# A nanobody against a polymerase beta nucleotidyltransferase domain

The target was a bacterial protein containing a polymerase beta nucleotidyltransferase domain, and the sequence used may cover only that domain. The binder was a 112-residue nanobody (VHH).

Target: MKKVLLKVIKDVLDTHPDVIFAYLFGSFLESDRFRDVDIGIYIKQDKNPYVISSELKERISRNPEISGKFSADFFDIQILNEAPFYVIGRIMKEGFLVIDKDPDLRKDLVEKVSLKYRECAGILKETI

Starting binder: EVQLVESGGGLVQAGGSLRLSCVASGIPYGSLAYAWYRQPPGNERDWVATIFKGIAVDADSVKGRFTVSRDNAKNTLYLQMNSLEPEDTATYYCWDQGEFIWGQGTLVTVSS

The predicted pose of the binder on its target:
């Protein structure tokens, strides 16, 4: 079931014109008994994130290979474009990169975030 | 300091096969995800495949021809490339997601 779901998610993300890159993260990666699927996506500039999130959830949940097994609210989409850098950094460090349509854009973002994330992670570990 | 070293590139005729390797030095092999990218001469870098704990996804352009795998005993990431085409000519890079680092690349040339 996980492999079929991964294939469906990748295919939907790949064909959506406004998705630039995407990661899977959270319990889906950690357990065979996951309760939801967390998807981090970076979208094209000047696009409505709520519309894109809704479209993605519906296209995934209605795919014939998994239809009736997972509702749209089983998928939790995190839009990365304006997320805090520690959120983006954790997803980029620990997530599963499943599509990348603009490697130069993603490389530039990774470079910016990696320095800030490493500094922030060090500070968080020293809290207490 | 962690460093990624790709190897296994070379000249091969169309229809041939190559296996690329990527070895991490300096820190024990421990990242959950690794990826392969490629940069054709004079073009931008393209994503090829990602592997996360033995589960792989790949770009449509290489679907069915390339296989990414890990050998934990050797701390090595592999890219098996079959049915090579001239369009696969590129410098191939591995990427360590957990460390946010790129390798220096290995050149693959596919002649027609």
């Amino acid at each position: 079931m996980k492999k079929v779901l991964l294939k469906v998610i990748k295919d939907v993300l790949d064909t959506h014109p406004d998705v630039i890159f995407a990661y899977l993260f959270g319990s889906f990666l950690e357990s065979d008994r996951f309760r939801d699927v967390d998807i981090g996506i970076y979208i094209k500039q000047d696009k409505n994130p709520y519309v894109i999130s809704s479209e993605l959830k519906e296209r995934i949940s209605r795919n014939p290979e998994i239809s009736g097994k997972f509702s749209a609210d089983f998928f939790d989409i995190q839009i990365l474009n304006e997320a805090p850098f520690y959120v983006i950094g954790r997803i980029m460090k620990e997530g599963f990169l499943v599509i990348d349509k603009d490697p130069d854009l993603r490389k530039d973002l990774v470079e910016k975030v990696s320095l800030k994330y490493r500094e922030c992670a060090g500070i968080l570990k020293e809290t207490i | 300091e962690v460093q990624l070293v790709e190897s296994g590139g070379g000249l091969v005729q169309a229809g041939g096969s190559l296996r690329l390797s990527c070895v991490a030095s300096g820190i024990p092999y421990g990242s959950l995800a690794y990826a392969w990218y490629r940069q054709p001469p004079g073009n931008e870098r393209d994503w090829v495949a990602t592997i996360f704990k033995g589960i792989a996804v790949d770009a449509d352009s290489v679907k069915g021809r390339f296989t990414v795998s890990r050998d934990n005993a050797k701390n090595t990431l592999y890219l098996q490339m079959n049915s090579l085409e001239p369009e696969d000519t590129a410098t191939y890079y591995c990427w360590d997601q957990g460390e946010f680092i790129w390798g220096q690349g290995t050149l693959v040339t596919v002649s027609s």

The site ran along the target's F96–D100 strand and the G95 loop before it. Helices around it supplied L6, K10, L29, M92, K93, R106 and V110. Residues are numbered sequentially along each chain, without an antibody numbering scheme.

All structures here were modelled, and all binding outcomes are predictions drawn from them, not measurements. Each mutant was made from, and compared with, the best design so far, called the reference.

## CDR2 and CDR3 around the strand

Mutant 1 combined T50→I in CDR2 with G98→S in CDR3. T50 had packed against target F96 and L97 and hydrogen-bonded to the L97 backbone, while G98 made a backbone hydrogen bond to target K93. The binder bearing both changes was predicted to fall far short of the reference. It had no reliable placement on the target. Isoleucine lacks threonine's hydroxyl, which may have mattered, but the two changes were not separated.

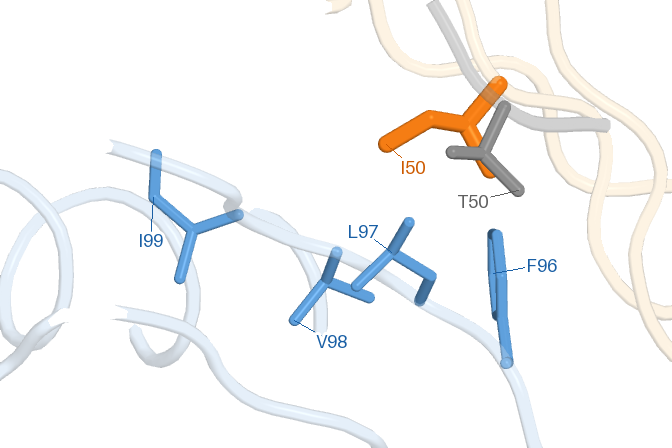
T50→I laid onto the earlier pose beside target F96–I99, with the old side chain gray, the new one orange and target residues blue. Only one of the repeated predictions is pictured each time, with dashes for its possible hydrogen bonds; the description keeps to bonds found in a majority of the models.

Mutant 2 carried F52→Y and G98→Y. F52, in CDR2, had rested against target L29, G95 and F96, and G98 bonded to target K93. This variant was expected to bind much less tightly than the reference. Its position was uncertain. A hydroxyl may have suited the nonpolar patch poorly, or a ring in place of glycine may have crowded CDR3.

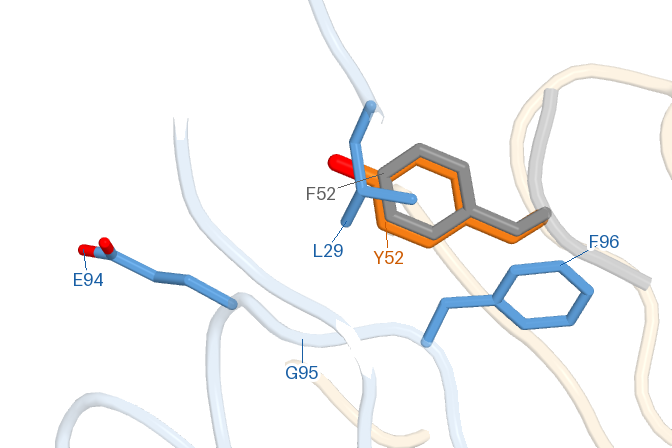
F52→Y beside target L29, E94, G95 and F96.

Mutant 3 paired F52→I with A56→M, replacing the same ring and a CDR2 alanine that only grazed target F96. In the model it engaged the target far less strongly than the reference did. No dependable complex emerged. Isoleucine is nonpolar but cannot reproduce a flat ring, though the longer methionine could also have interfered.

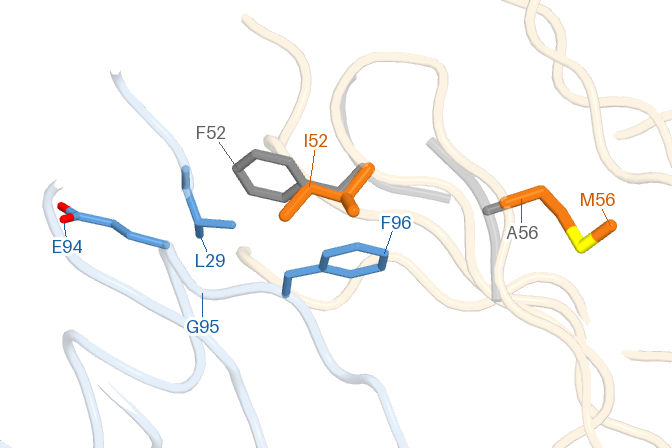
F52→I and A56→M laid onto the earlier pose near target L29, G95 and F96.

## The helical flank and the CDR2 edge

Mutant 4 carried K53→F and F100→D. K53, in CDR2, had brushed target L29, and F100, in CDR3, had packed against target M92, K93, V110 and S114. With both changes, the binder was predicted to bind about equally well, so neither was kept. F53 found no lasting contact, the binder's D100 only skimmed target V110, and binder W95 gained packing on target L97. The ring at 100 seemed dispensable, although opposing effects could have cancelled.

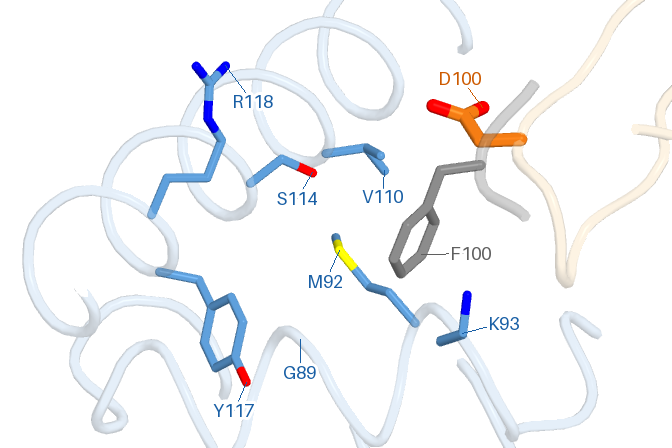
F100→D near target M92, K93, V110 and S114.

Mutant 5 made two CDR3 changes, Q97→R and F100→S. Q97 had hydrogen-bonded to the backbone of target M92, K93 and G95 and packed on the first two, which F100 also touched. The prediction was a large regression from the reference. The model could not place this binder with confidence. Since mutant 4 had tolerated losing the F100 ring, arginine was the likelier cause, perhaps disrupting those bonds and bringing positive charge near target K93.

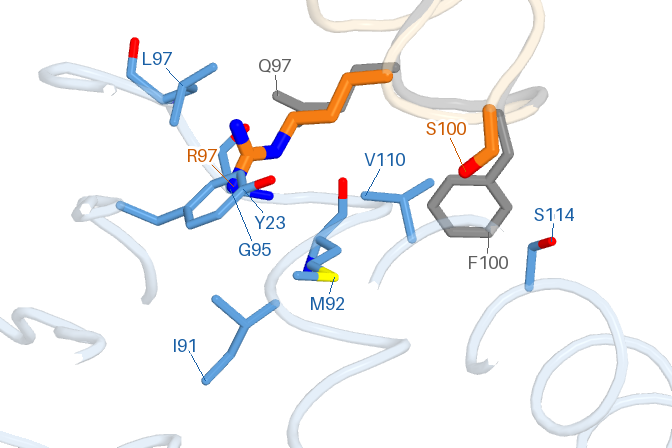
Q97→R and F100→S laid onto the earlier pose near target M92, G95, V110 and S114.

Mutant 6 combined G54→D with G98→T. G54, in CDR2, had no consistent target contact, and G98 had its backbone bond to target K93. In this model the pair appeared to leave the binder better at binding, and it became the reference. T98 kept the bond and added packing against K93, while D54 stayed clear of the target. The packing may have helped, or aspartate may have steadied CDR2.

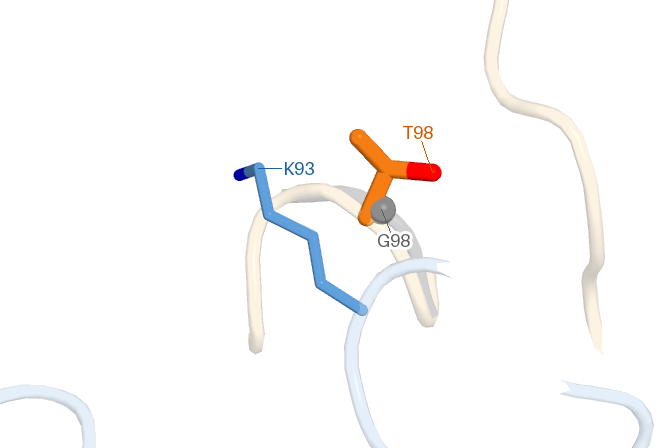
G98→T beside target K93.

## CDR2 near target F96 and L29

Mutant 7 made the single change I55→F, at a CDR2 residue that had packed on target F96. The binder bearing it underperformed the reference in the prediction. F55 touched target K2 and L6 as well as F96, but binder Q97 lost its packing on target K93 and binder W102 lost its packing on target K107. The larger ring may have shifted the binder, gaining contacts on one side at the expense of the other.

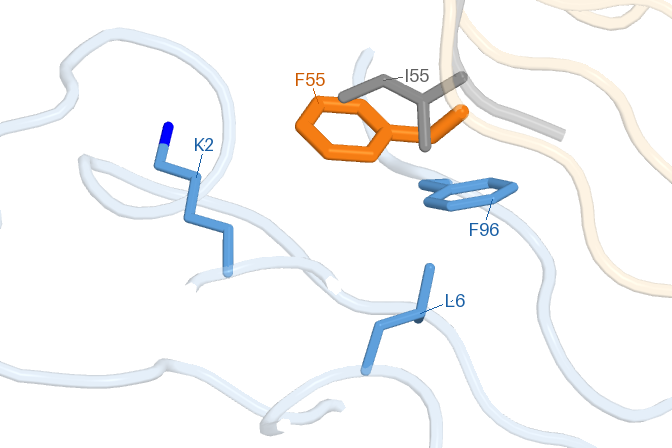
I55→F with target K2, L6 and F96.

Mutant 8 tried K53→F alone, replacing the lysine that lightly touched target L29. This variant was expected to bind far less tightly than the reference. No trustworthy pose was found, and so slight an original contact did not explain the loss. Mutant 4 had tolerated the same change with different residues at 54, 98 and 100, so its effect seemed to depend on context.

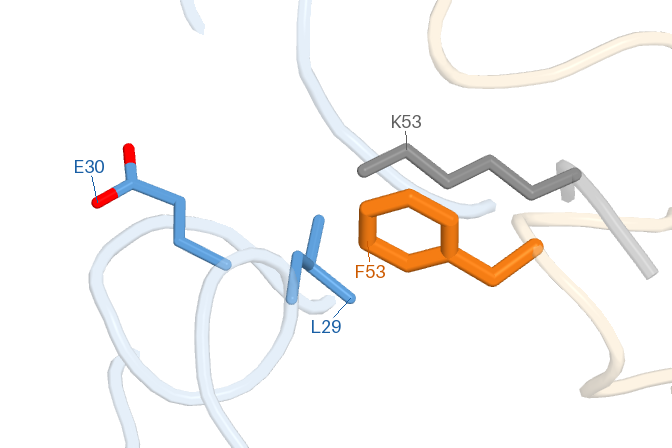
K53→F near target L29 and E30.

Mutant 9 carried F52→L and F100→Q. F52 lay against target L29, G95 and F96, and F100 in this reference reached target M92, K93, V110, V113, S114 and Y117. The modelled variant engaged the target much less strongly than the reference did. Its placement was unresolved. Losing the ring at 52 was the more plausible cause, given the earlier tolerance at 100.

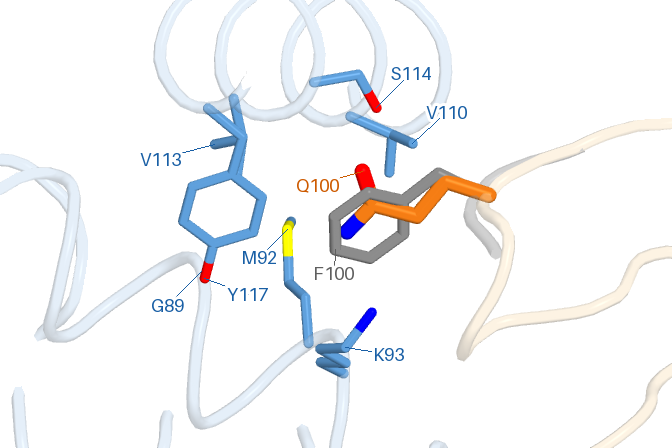
F100→Q laid onto the earlier pose near target M92, K93, V110 and Y117.

## CDR1 and the target's G95 loop

Mutant 10 joined L32→W to F52→L. L32, in CDR1, had made only glancing contact with target E94, beside the patch F52 covered. With these changes, the binder was predicted to bind far worse. Again the model settled on no reliable complex. Leucine at 52 was shared with mutant 9, though the bulky tryptophan may have added its own penalty.

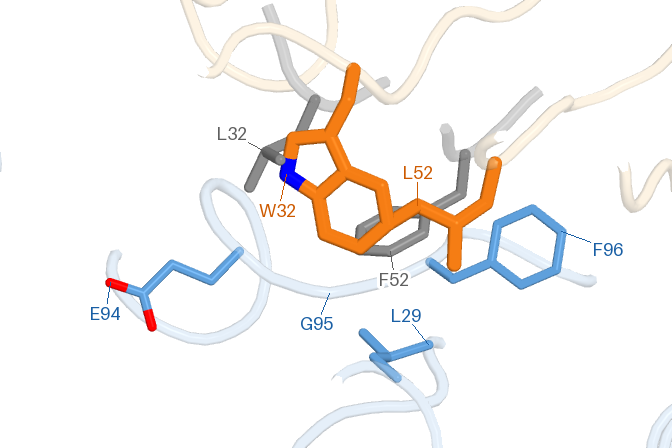
F52→L and L32→W near target L29, E94, G95 and F96.

Mutant 11 combined A33→T in CDR1 with the reversion T98→G. A33 had grazed target G95, and T98 had bonded to and packed on target K93. The computed result was an improvement on the reference, and both changes were carried forward. T33 hydrogen-bonded to the backbone of target G95, G98 kept the backbone bond to K93, and binder F52 stopped packing on G95. The new hydroxyl plausibly helped, and the packing from T98 was evidently not essential.

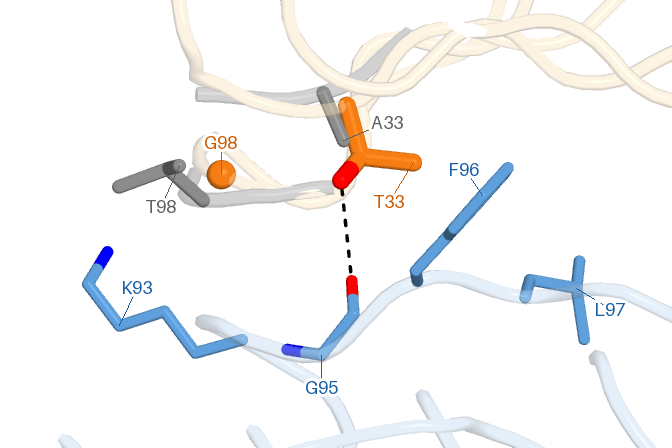
A33→T and T98→G with target K93, G95, F96 and L97.

Mutant 12 carried T33→S and V57→I. T33 had its bond to target G95, and V57, in CDR2, sat against target L6, K10, F96 and V98. In this model the pair appeared to leave binding no better or worse, and it was not kept. I57 touched the same residues as valine. S33 only brushed G95, while binder F52 regained its packing there. That packing may have offset the lost hydrogen bond.

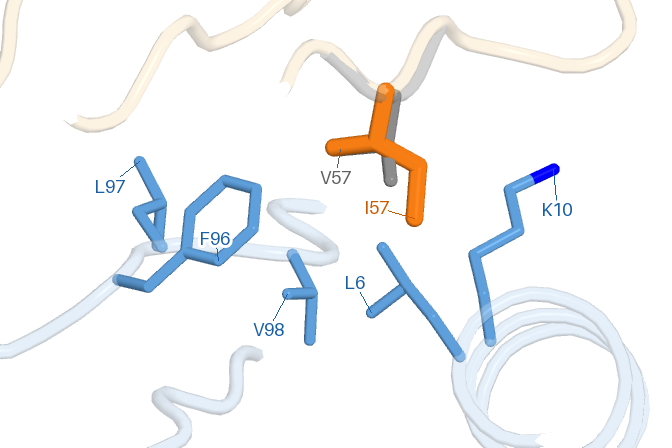
V57→I among target L6, K10, F96 and V98.

## Contacts with the target's helices

Mutant 13 made F100→D alone, removing the ring that packed on target M92, K93, V110 and S114. The binder bearing it was predicted to outperform the reference and took its place. The aspartate only skimmed target V110. Packing was also lost between binder W95 and target V110, binder Q97 and target K93, and binder W102 and target K107. The contacts did not explain the gain, though a negative charge may have suited this lysine-rich flank.

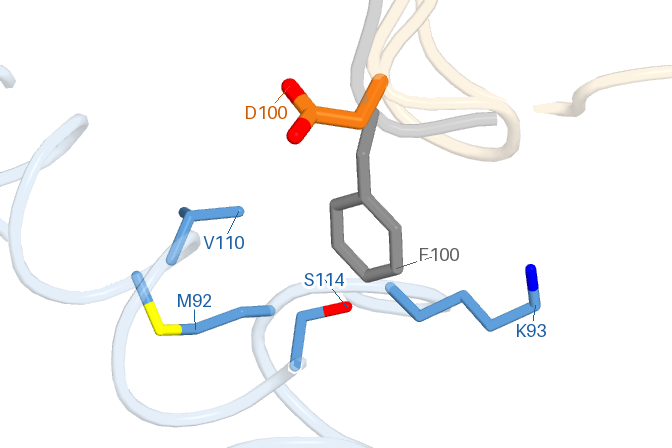
F100→D with target M92, K93, V110 and S114.

Mutant 14 combined D58→N in CDR2 with G98→S. The old residues had made backbone hydrogen bonds to target K10 and K93, respectively. This variant was expected to bind about as well as the reference, which stayed in place. Both bonds survived, probably because they did not rely on the binder's side chains. S98 added a bond to the K93 backbone, while binder D60 came near the like-charged target D11. Tolerance of serine here pointed to T50→I as the likelier problem in mutant 1.

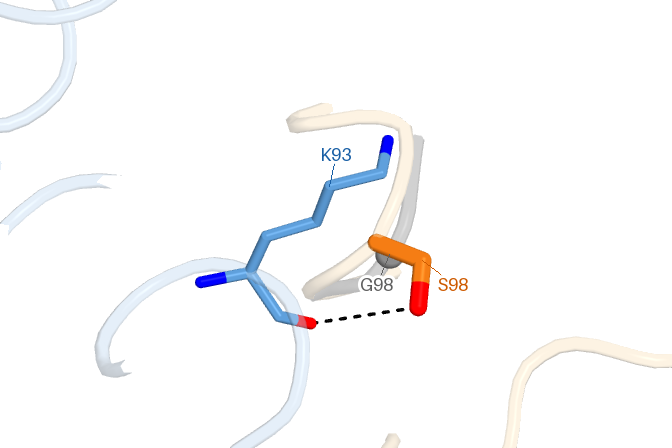
G98→S beside target K93.

## CDR2 over the strand

Mutant 15 carried T50→F and F52→Y. T50 had packed on target F96 and L97 and bonded to the L97 backbone, and F52 had packed on target L29 and F96. The variant was predicted to engage the target far less strongly than the reference did. It could not be placed reliably. Phenylalanine at 50 removed a hydroxyl and added bulk, and tyrosine at 52 may also have contributed.

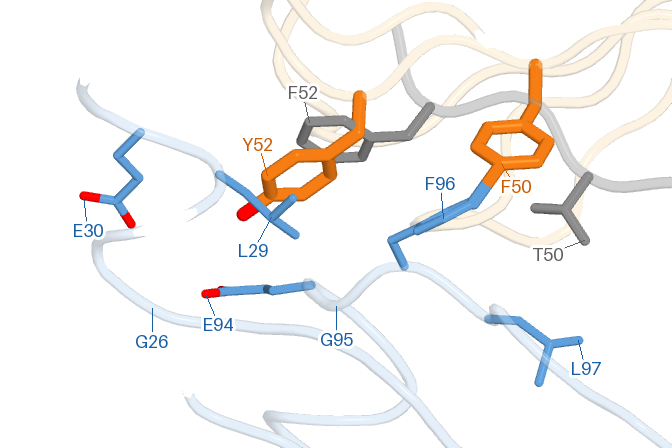
F52→Y and T50→F near target L29, G95, F96 and L97.

Mutant 16 replaced the same two residues, both in contact with target F96, through T50→M and F52→K. With these changes, the binder was computed to bind much worse. No convincing pose resulted. Methionine could not supply threonine's hydroxyl bond, and lysine would have put a charge against nonpolar side chains.

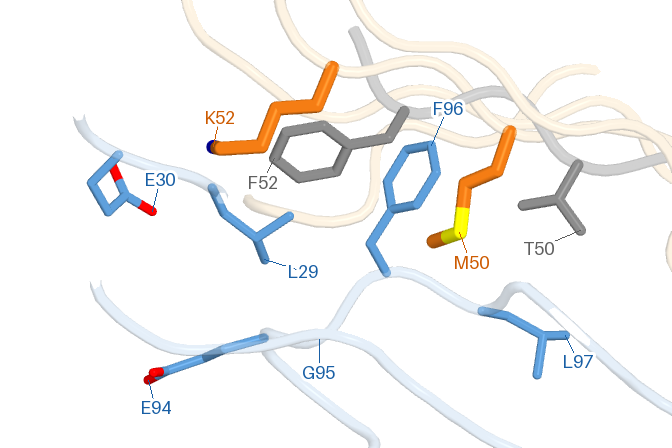
F52→K and T50→M near target L29, E30, F96 and L97.

## What the target wants

The best design was mutant 13, which carried A33→T, G54→D and F100→D and was predicted to bind far better than the start.

Final binder: EVQLVESGGGLVQAGGSLRLSCVASGIPYGSLTYAWYRQPPGNERDWVATIFKDIAVDADSVKGRFTVSRDNAKNTLYLQMNSLEPEDTATYYCWDQGEDIWGQGTLVTVSS

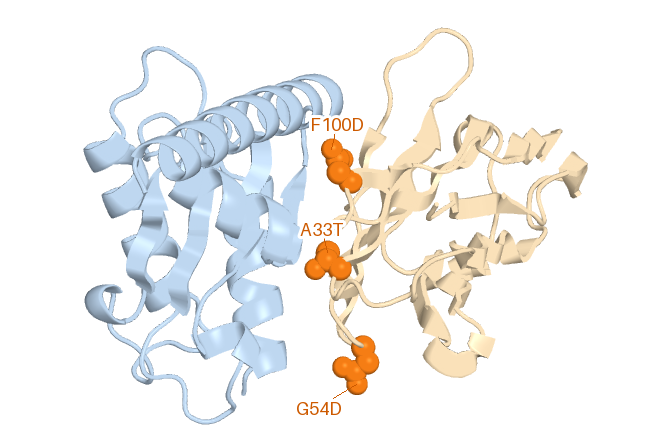
The final complex, with the target pale blue, the binder pale orange and side chains that differ from the start as orange spheres.

The predictions favored a nonpolar cover for target F96, with phenylalanine at binder position 52, isoleucine at 55 and valine or isoleucine at 57. They also favored polar side chains that reached the target's backbone: threonine at 50 for L97, glutamine at 97 for M92, K93 and G95, and, less decisively, threonine at 33 for G95. Binder position 98 accepted glycine, serine or threonine, and position 100 favored aspartate over phenylalanine.

The binder's framework contacts were retained but never tested. W47 lay on target V98–D100, Y37 bonded to target D100 and R106, and D60 formed a salt bridge with target K10.

The predictions argued against replacing binder T50, F52 or Q97. Every mutant that did so fared far worse, although each carried a second change. They also disfavored phenylalanine at binder positions 53 and 55 when introduced alone, even where it reached more of the target.